A phenylalanine on one helix of the target, a nucleotidyltransferase from Bacteroidota, lies among side chains from the CDR1, CDR3 and framework of the starting nanobody.

Target sequence: MDQKSALEIGRKFLILLLQHEYPVKQMYLYGSYARGNHHKDSDIDLAIILNELPDPFQTQVNLLKLTWKFDTRVEPHPFDEKDFASTNPVIKEILRTGIEISA

Starting nanobody: QVQLQESGGGLVQTGGSLRLSCKASGRTSRFVIMAWSRQAPGKQREFVASIRGHFGITYYSGSVKGRFTVSRDNAKETVYLQMNDLKPEDSAVYYCAAVLRVRGHRKYELYEYWGRGTQVTVSS

Here is the predicted structure of the unmutated complex.
Amino acid sequence: MDQKSALEIGRKFLILLLQHEYPVKQMYLYGSYARGNHHKDSDIDLAIILNELPDPFQTQVNLLKLTWKFDTRVEPHPFDEKDFASTNPVIKEILRTGIEISA
Amino acid sequence: QVQLQESGGGLVQTGGSLRLSCKASGRTSRFVIMAWSRQAPGKQREFVASIRGHFGITYYSGSVKGRFTVSRDNAKETVYLQMNDLKPEDSAVYYCAAVLRVRGHRKYELYEYWGRGTQVTVSS
């Protein structure tokens, strides 16, 4: 599977999240698919920036349950917009190499 | 079967410190996320802190940010909660939780685990 296919899967997942009324502000493809060094077993890493994230644990559980009904290669990573800052090494990678996904 | 076992709770004075540990036992693999929640008598359980993914992304509730630190030892499959500057309102049963993803043949399975809790009591 190539980067273009991963981006299309990400776009469809964004639509799914919006249908379930998640307050998504932004979404990025990042990780190996964004860098172009993916392999057959690579996850599709999706950073999901939400307007609020009061319970990251429960949100992570719920997002993983959605991937079961969608595409299990998707690895959803929720972030609170207020904490989405370049001082975090993971966020720094997302901002440097990530590809923004729009519906 | 994975079990989570909390330890390190107890009685402490206001301004004191405690370190909680949560060790996974049984079948082992990488957890997607590990978290601490707490419940005081007559109140709903509330999120405290979590640590997620390979890089250990941390998140804290507003009530504990700056005072509590979550950390992880992946080799021991243990998560810690360092609690500093404790206040009476921090008194609660503290629960460890984890989500385990196990890849099967063509799909993965998702398991949510909760520990039995450890009591933290902060006296004035």
């Amino acid at each position: 599977m190539d980067q273009k296919s991963a981006l299309e899967i990400g776009r469809k997942f964004l639509i799914l999240l919006l249908q379930h009324e998640y307050p998504v502000k932004q979404m990025y493809l990042y990780g190996s698919y964004a860098r172009g060094n993916h392999h057959k077993d690579s996850d599709i890493d999706l950073a999901i920036i939400l307007n609020e994230l009061p319970d990251p644990f429960q949100t992570q559980v719920n997002l993983l349950k959605l991937t079961w009904k969608f595409d299990t290669r998707v690895e959803p990573h929720p972030f609170d917009e207020k904490d989405f800052a370049s001082t975090n090494p993971v966020i720094k990678e997302i901002l440097r190499t990530g590809i923004e996904i729009s519906a | 079967q994975v079990q989570l076992q909390e330890s390190g709770g107890g009685l402490v004075q206001t301004g004191g410190s405690l370190r909680l540990s949560c060790k996974a036992s049984g079948r082992t693999s990488r957890f997607v996320i590990m978290a601490w929640s707490r419940q005081a008598p007559g109140k709903q359980r509330e999120f405290v802190a979590s640590i997620r993914g390979h890089f250990g992304i941390t998140y804290y509730s507003g009530s504990v940010k700056g005072r509590f630190t979550v950390s992880r030892d992946n080799a021991k499959e243990t998560v810690y909660l360092q609690m500093n500057d404790l206040k009476p309102e921090d008194s609660a049963v503290y629960y460890c939780a984890a989500v385990l993803r196990v890849r099967g043949h063509r799909k993965y399975e998702l398991y949510e685990y909760w520990g039995r809790g450890t009591q933290v009591t902060v006296s004035s």

That residue is Phe57; numbering runs sequentially along each chain and follows no antibody scheme. Its helix also presents Gln60, Val61, Leu64 and Trp68, while the target's Asp43, Glu75, Asp80 and Asp83 bring negative charge to the site. All structures and outcomes described here are computed, and no affinity has been measured. Each variant carries substitutions in the working design, the best nanobody so far, which at first is the starting sequence.

## Variant 1: V32Q

V32Q in CDR1 gives a higher predicted affinity. Val32 rests against the target's Gln60 and Leu64, whereas the glutamine keeps only Leu64. Elsewhere, the binder's Arg101 comes to lie against Leu64, its Tyr59 loses hydrogen bonds to target Asp80 and the Leu53 backbone, and its Leu110 leaves target Trp68. These contacts do not readily explain the gain. The variant becomes the working design.

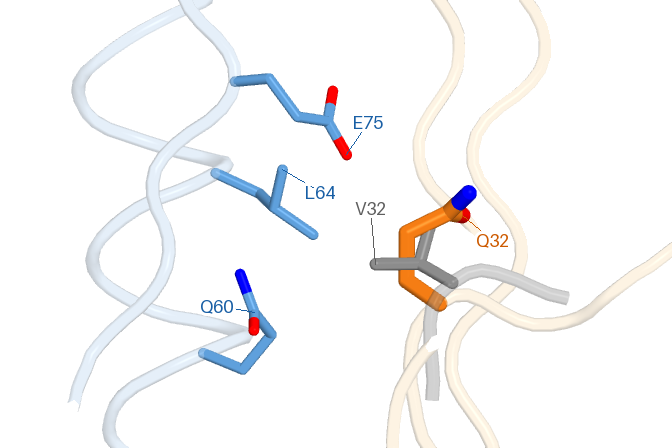
V32Q near Gln60, Leu64 and Glu75, with the old side chain in gray, the new one in orange and target residues in blue. The close-ups each come from a single predicted structure, whose polar contacts are dashed; the text counts only contacts that most of the models share.

## Variant 2: V99L and R101V

With V99L and R101V together in CDR3, predicted affinity is higher. Val99 touches only target Phe57, but the longer leucine also reaches Gln60 and Val61. Position 101 gives up a salt bridge to target Glu75 and now merely grazes Leu64. The binder's Gln32 gains hydrogen bonds to Gln60 and Glu75, and its Arg52 bonds to Gln60 while releasing the backbone of target Pro78. Fuller packing and rearranged polar contacts may both help, though neither substitution can be credited alone. Both are carried forward.

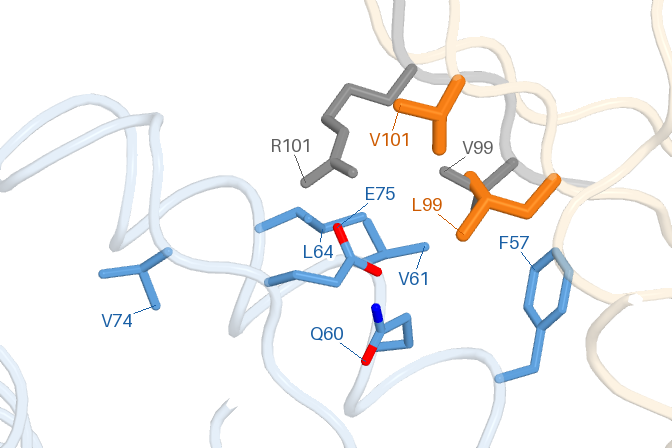
V99L and R101V with target Phe57, Gln60, Val61, Leu64, Val74 and Glu75.

## Variant 3: H54L

Predicted affinity is essentially unchanged by H54L in CDR2. Neither histidine nor leucine makes a lasting contact with the target, so the added hydrophobic surface presumably has nothing to cover. The working design keeps His54.

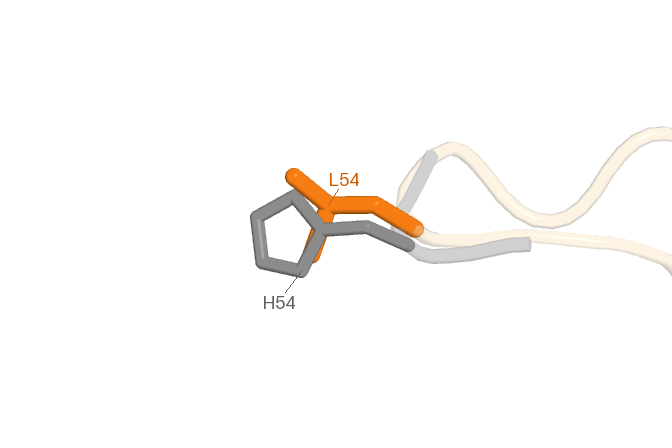
H54L, with no target residue near enough to be drawn.

## Variant 4: L99Y

L99Y makes predicted affinity much lower. Leucine spans the target's Phe57, Gln60 and Val61, while tyrosine retains only Phe57 and the nanobody shifts on the surface. New contacts form, including binder Phe47 against Phe57, but binder Gln32 loses its hydrogen bonds to Gln60 and Glu75. The rigid ring is probably too large for the space that leucine fills. Leu99 stays.

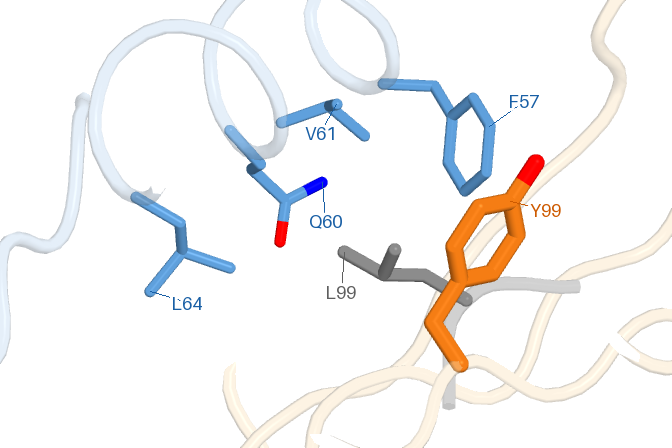
L99Y beside target Phe57, Gln60, Val61 and Leu64.

## Variant 5: R52H and F55M

The CDR2 pair R52H and F55M has a much lower predicted affinity. Arg52 forms a salt bridge with target Glu75, hydrogen-bonds to Gln60 and the Pro76 backbone, and lies against His77. The shorter, largely neutral histidine keeps the Gln60 bond and touches target Pro56, but loses the other partners. Phe55 rests on target Val90, whereas methionine only brushes Val90 and Tyr30. Losing the arginine's reach and charge is a plausible cause, although this variant cannot separate the two substitutions. Neither is kept.

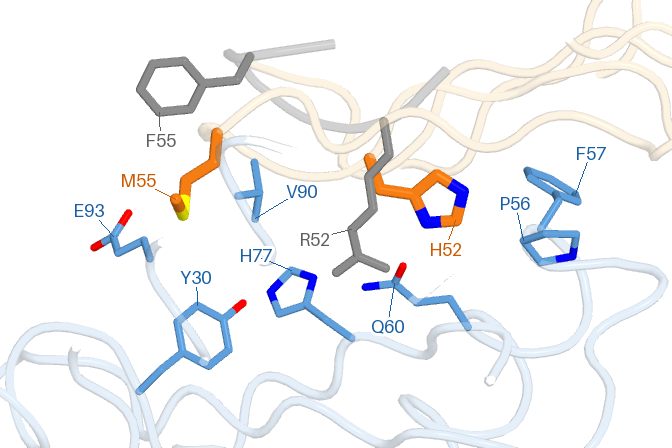
R52H and F55M among target Tyr30, Pro56, Phe57, Gln60, His77, Val90 and Glu93.

## Variant 6: Y108L

For Y108L in CDR3, predicted affinity is higher. Leucine meets the same target residues as tyrosine: Leu64, Trp68 and Thr72. The difference appears at the binder's Arg103, which now lies against target Asp43 and hydrogen-bonds to the Val74 backbone. A smaller aliphatic side chain may cover this mostly nonpolar patch while letting the loop settle more closely. Leu108 joins the working design.

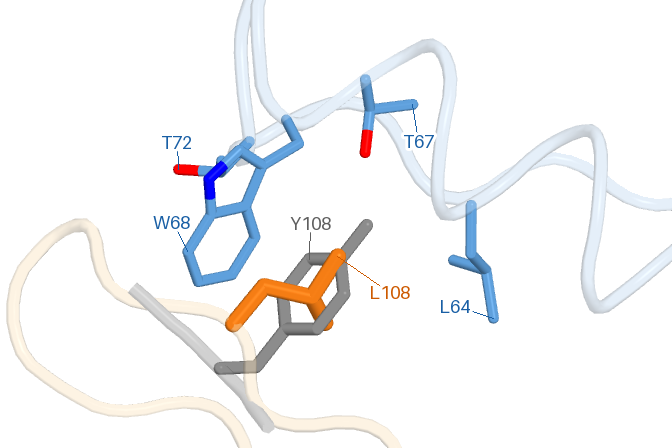
Y108L against target Leu64, Thr67, Trp68 and Thr72.

## Variant 7: S50R and I57V

Combining S50R and I57V in CDR2 gives a far lower predicted affinity. In the working design, Ser50 lightly touches target Pro56, and the binder's Ile57 sits against target Asn88 and Val90. The variant cannot be placed reliably on the target, so its contacts are unknown. Arginine may not fit where serine does, but shortening the isoleucine could also contribute. The pair is dropped.

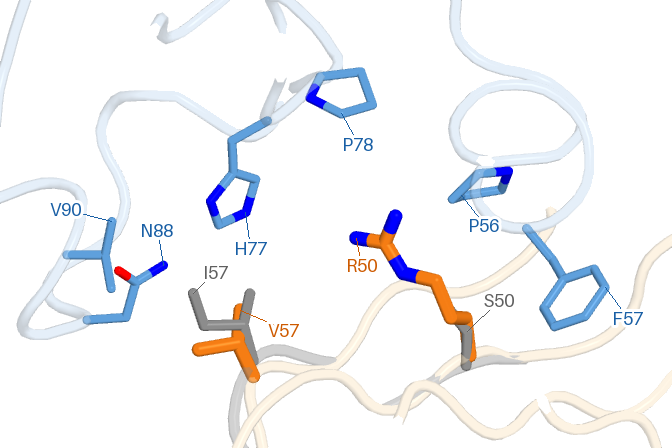
S50R and I57V laid onto the working design's pose, with target Pro56, Phe57, His77, Pro78, Asn88 and Val90.

## Variant 8: L108V

L108V leaves predicted affinity about the same. Valine keeps the contact with target Thr72, gives up leucine's packing against Leu64 and Trp68, and hydrogen-bonds to Trp68 through its own backbone. The new bond may offset the lost packing. The working design retains Leu108.

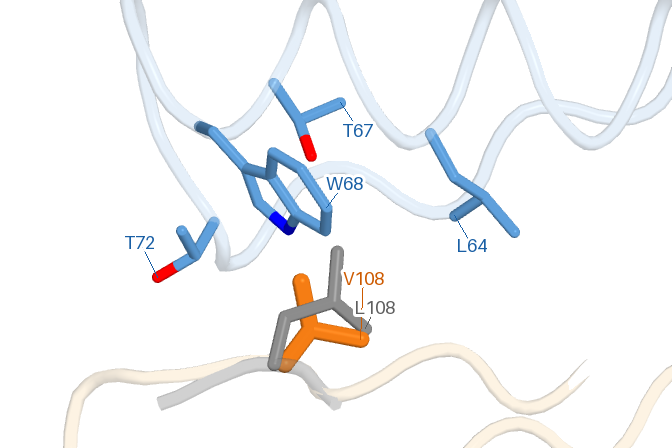
L108V against target Leu64, Thr67, Trp68 and Thr72.

## Variant 9: L99D

Predicted affinity is far lower with L99D. Leucine covers the target's Phe57, Gln60 and Val61, whereas the aspartate variant yields no dependable model of the complex. The likely reason is the cost of stripping water from a carboxylate and burying it against a largely hydrophobic surface. Leu99 is retained.

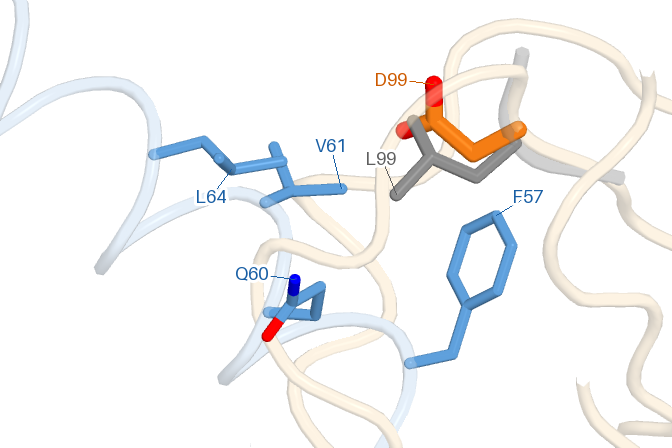
L99D laid onto the working design's pose, with target Phe57, Gln60, Val61 and Leu64.

## Variant 10: A97R

A97R, at the base of CDR3, has little effect on predicted affinity. Like alanine, arginine touches target Phe57, and it adds a salt bridge to Asp55 and a hydrogen bond to Gln58. However, the binder's Glu112 and Trp114 both lose contact with Phe57. The polar gains seem to be cancelled by poorer enclosure of the ring, and Ala97 remains.

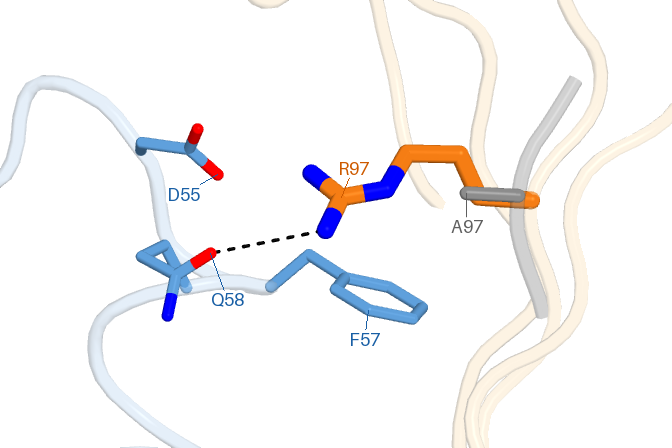
A97R with target Asp55, Phe57 and Gln58.

## Variant 11: R52D

With R52D, predicted affinity is lower. Arginine engages the target's Gln60, Glu75, Pro76 and His77, while aspartate finds no stable partner. The binder's Gln32 also loses its bond to Gln60, and its Phe55 leaves target Pro89. A short acidic side chain appears ill suited to facing Glu75 and a backbone carbonyl, both of which call for hydrogen-bond donors. The working design keeps Arg52.

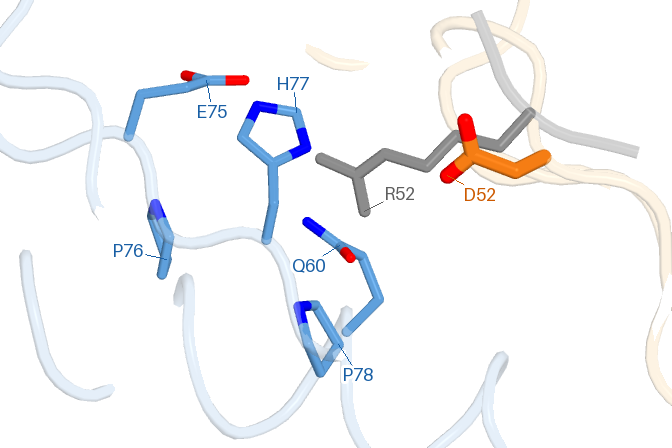
R52D facing target Gln60, Glu75, Pro76, His77 and Pro78.

## Variant 12: A98S

The CDR3 substitution A98S results in a much lower predicted affinity. Alanine and serine both only skim target Phe57, so the local contacts do not explain the drop. Further along the loop, the binder's Arg103 loses its packing and salt bridge with target Asp43. The added hydroxyl might alter how CDR3 is supported, although that is an inference. Ala98 stays.

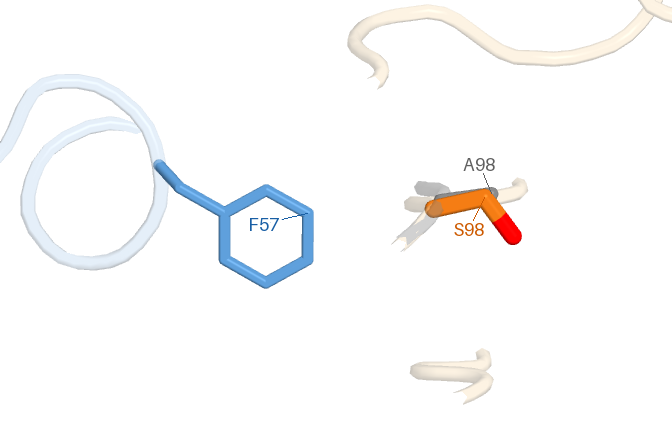
A98S next to target Phe57.

## Variant 13: Q32K

Q32K has a lower predicted affinity than the working design. Glutamine hydrogen-bonds to the target's Gln60 and Glu75; lysine still lies against Gln60 but replaces those bonds with a salt bridge to Glu75. The binder's Arg52 meanwhile loses its links to Gln60, Glu75 and the Pro76 backbone, and bonds to the Pro78 backbone instead. The lysine may compete with Arg52 for the same carboxylate, which a neutral amide can share. Gln32 is kept.

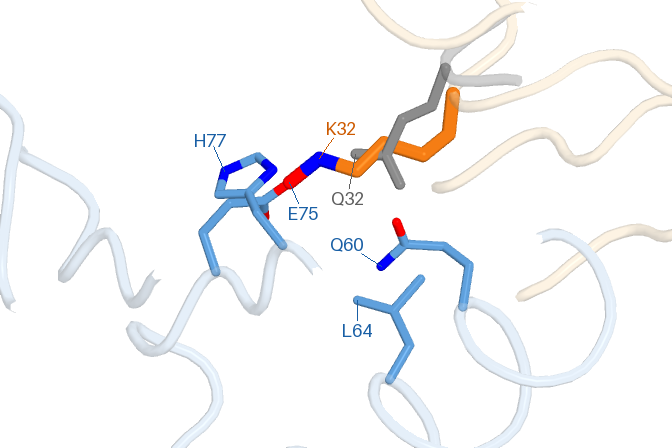
Q32K near target Gln60, Leu64, Glu75 and His77.

## Variant 14: F55V and Y59K

When F55V and Y59K are made together in CDR2, predicted affinity is much lower. Position 55 moves from target Pro89 to Val90. Lys59 preserves tyrosine's contact with target Pro56 and adds salt bridges to Asp80 and Asp83. However, the binder's Gln32 and Arg52 lose their bonds to Gln60, and Arg52 leaves Glu75 and bonds to the Pro78 backbone. These losses may outweigh the new charge pairs, though each substitution's share is unresolved. Neither is adopted.

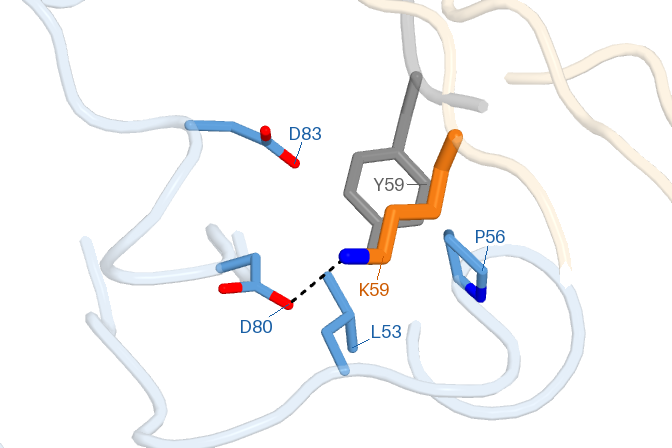
Y59K with target Leu53, Pro56, Asp80 and Asp83.

## Variant 15: Y59R

Y59R on its own gives a much lower predicted affinity. Where tyrosine simply rests on target Pro56, arginine also forms salt bridges with Asp80 and Asp83 and a hydrogen bond to the Leu53 backbone. The binder's Arg52 again turns to the Pro78 backbone, giving up Gln60, Glu75 and Pro76. Together with the preceding variant, this suggests that a positive charge here draws CDR2 toward the aspartates at the expense of more valuable contacts. Tyr59 remains.

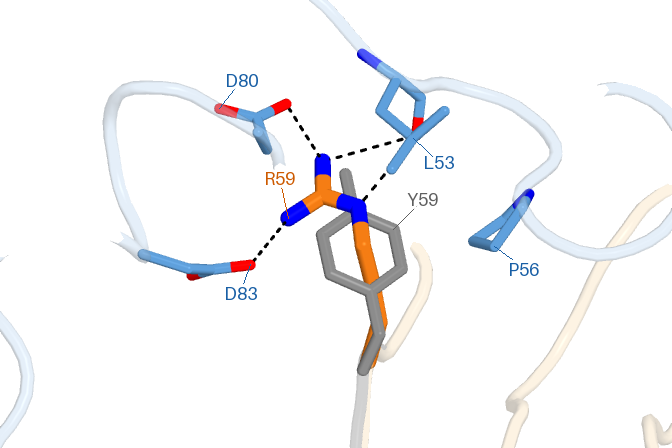
Y59R with target Leu53, Pro56, Asp80 and Asp83.

## Variant 16: V101I

Predicted affinity is much lower for V101I. Valine scarcely reaches target Leu64, and isoleucine makes fuller contact with it. At the same time, the binder's Gln32 loses its hydrogen bonds to Gln60 and Glu75, and its Ile33 no longer touches Gln60. Those Gln32 bonds are also absent with the original Arg101, so side chains larger than valine may crowd the glutamine out of place. The working design keeps Val101.

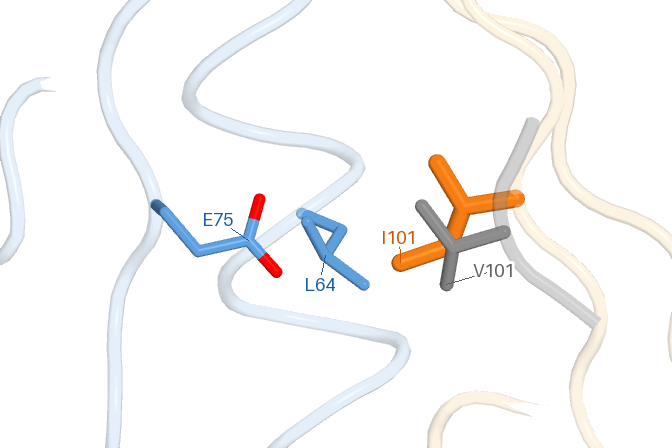
V101I beside target Leu64 and Glu75.

## Variant 17: I33M

With I33M in CDR1, predicted affinity holds about steady. Both side chains touch target Phe57, and methionine exchanges Gln60 for Pro56. The binder's Leu110 gains contact with the target's Val61 and Lys65. One hydrophobic residue seems to serve about as well as the other, and Ile33 is retained.

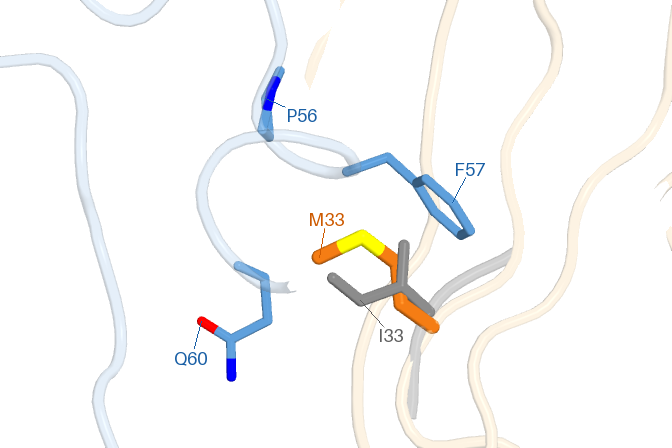
I33M with target Pro56, Phe57 and Gln60.

## Variant 18: E109R

E109R in CDR3 produces no clear change in predicted affinity. Neither glutamate nor arginine touches the target consistently, which probably explains why reversing the charge matters so little. The working design is unchanged.

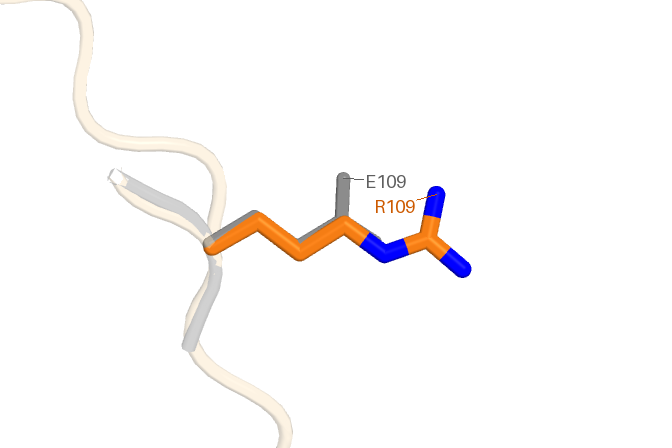
E109R, with no target residue close enough to appear.

## The final design

The best design is variant 6, which carries V32Q, V99L, R101V and Y108L. Its predicted affinity is much higher than that of the starting nanobody, and its interface is modelled with confidence.

Final sequence: QVQLQESGGGLVQTGGSLRLSCKASGRTSRFQIMAWSRQAPGKQREFVASIRGHFGITYYSGSVKGRFTVSRDNAKETVYLQMNDLKPEDSAVYYCAALLVVRGHRKLELYEYWGRGTQVTVSS

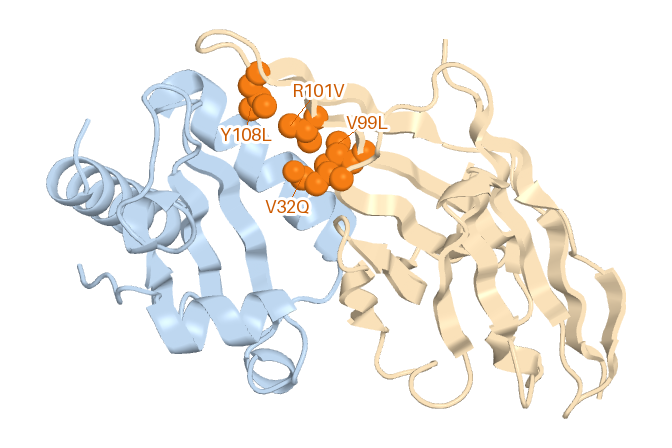
The whole final complex, with the target in pale blue, the binder in pale orange and the side chains that differ from the start as orange spheres.

## What the target wants from a binder

The predictions favor close, mostly hydrophobic packing along the target's Phe57 helix. The binder's Ile33, Ala35, Ala97, Leu99, Glu112 and Trp114 surround that ring. Position 99 is best served by a medium-sized aliphatic residue, with tyrosine and aspartate both strongly disfavored. At binder position 108, facing target Leu64, Trp68 and Thr72, leucine is preferred to tyrosine, and valine does about as well as leucine.

They also favor an intact polar network at the target's Gln60 and Glu75. On the binder, this means a neutral amide at 32, arginine at 52 and a compact valine at 101, with Arg103 bridging target Asp43 and Glu75. Alanine is preferred to serine at 98, despite hardly touching the target. Binder Ser50 and Ile57, changed only as a pair, are safest left alone, while the substitutions tried at 33, 54, 97 and 109 make little difference.

Finally, the predictions argue against adding positive charge merely because the site is acidic. Lysine at binder position 32 and arginine at 59 both form new salt bridges, yet predicted affinity is lower, and in each case Arg52 loses its hold on the target's Gln60 and Glu75. The favored designs keep those bonds in place.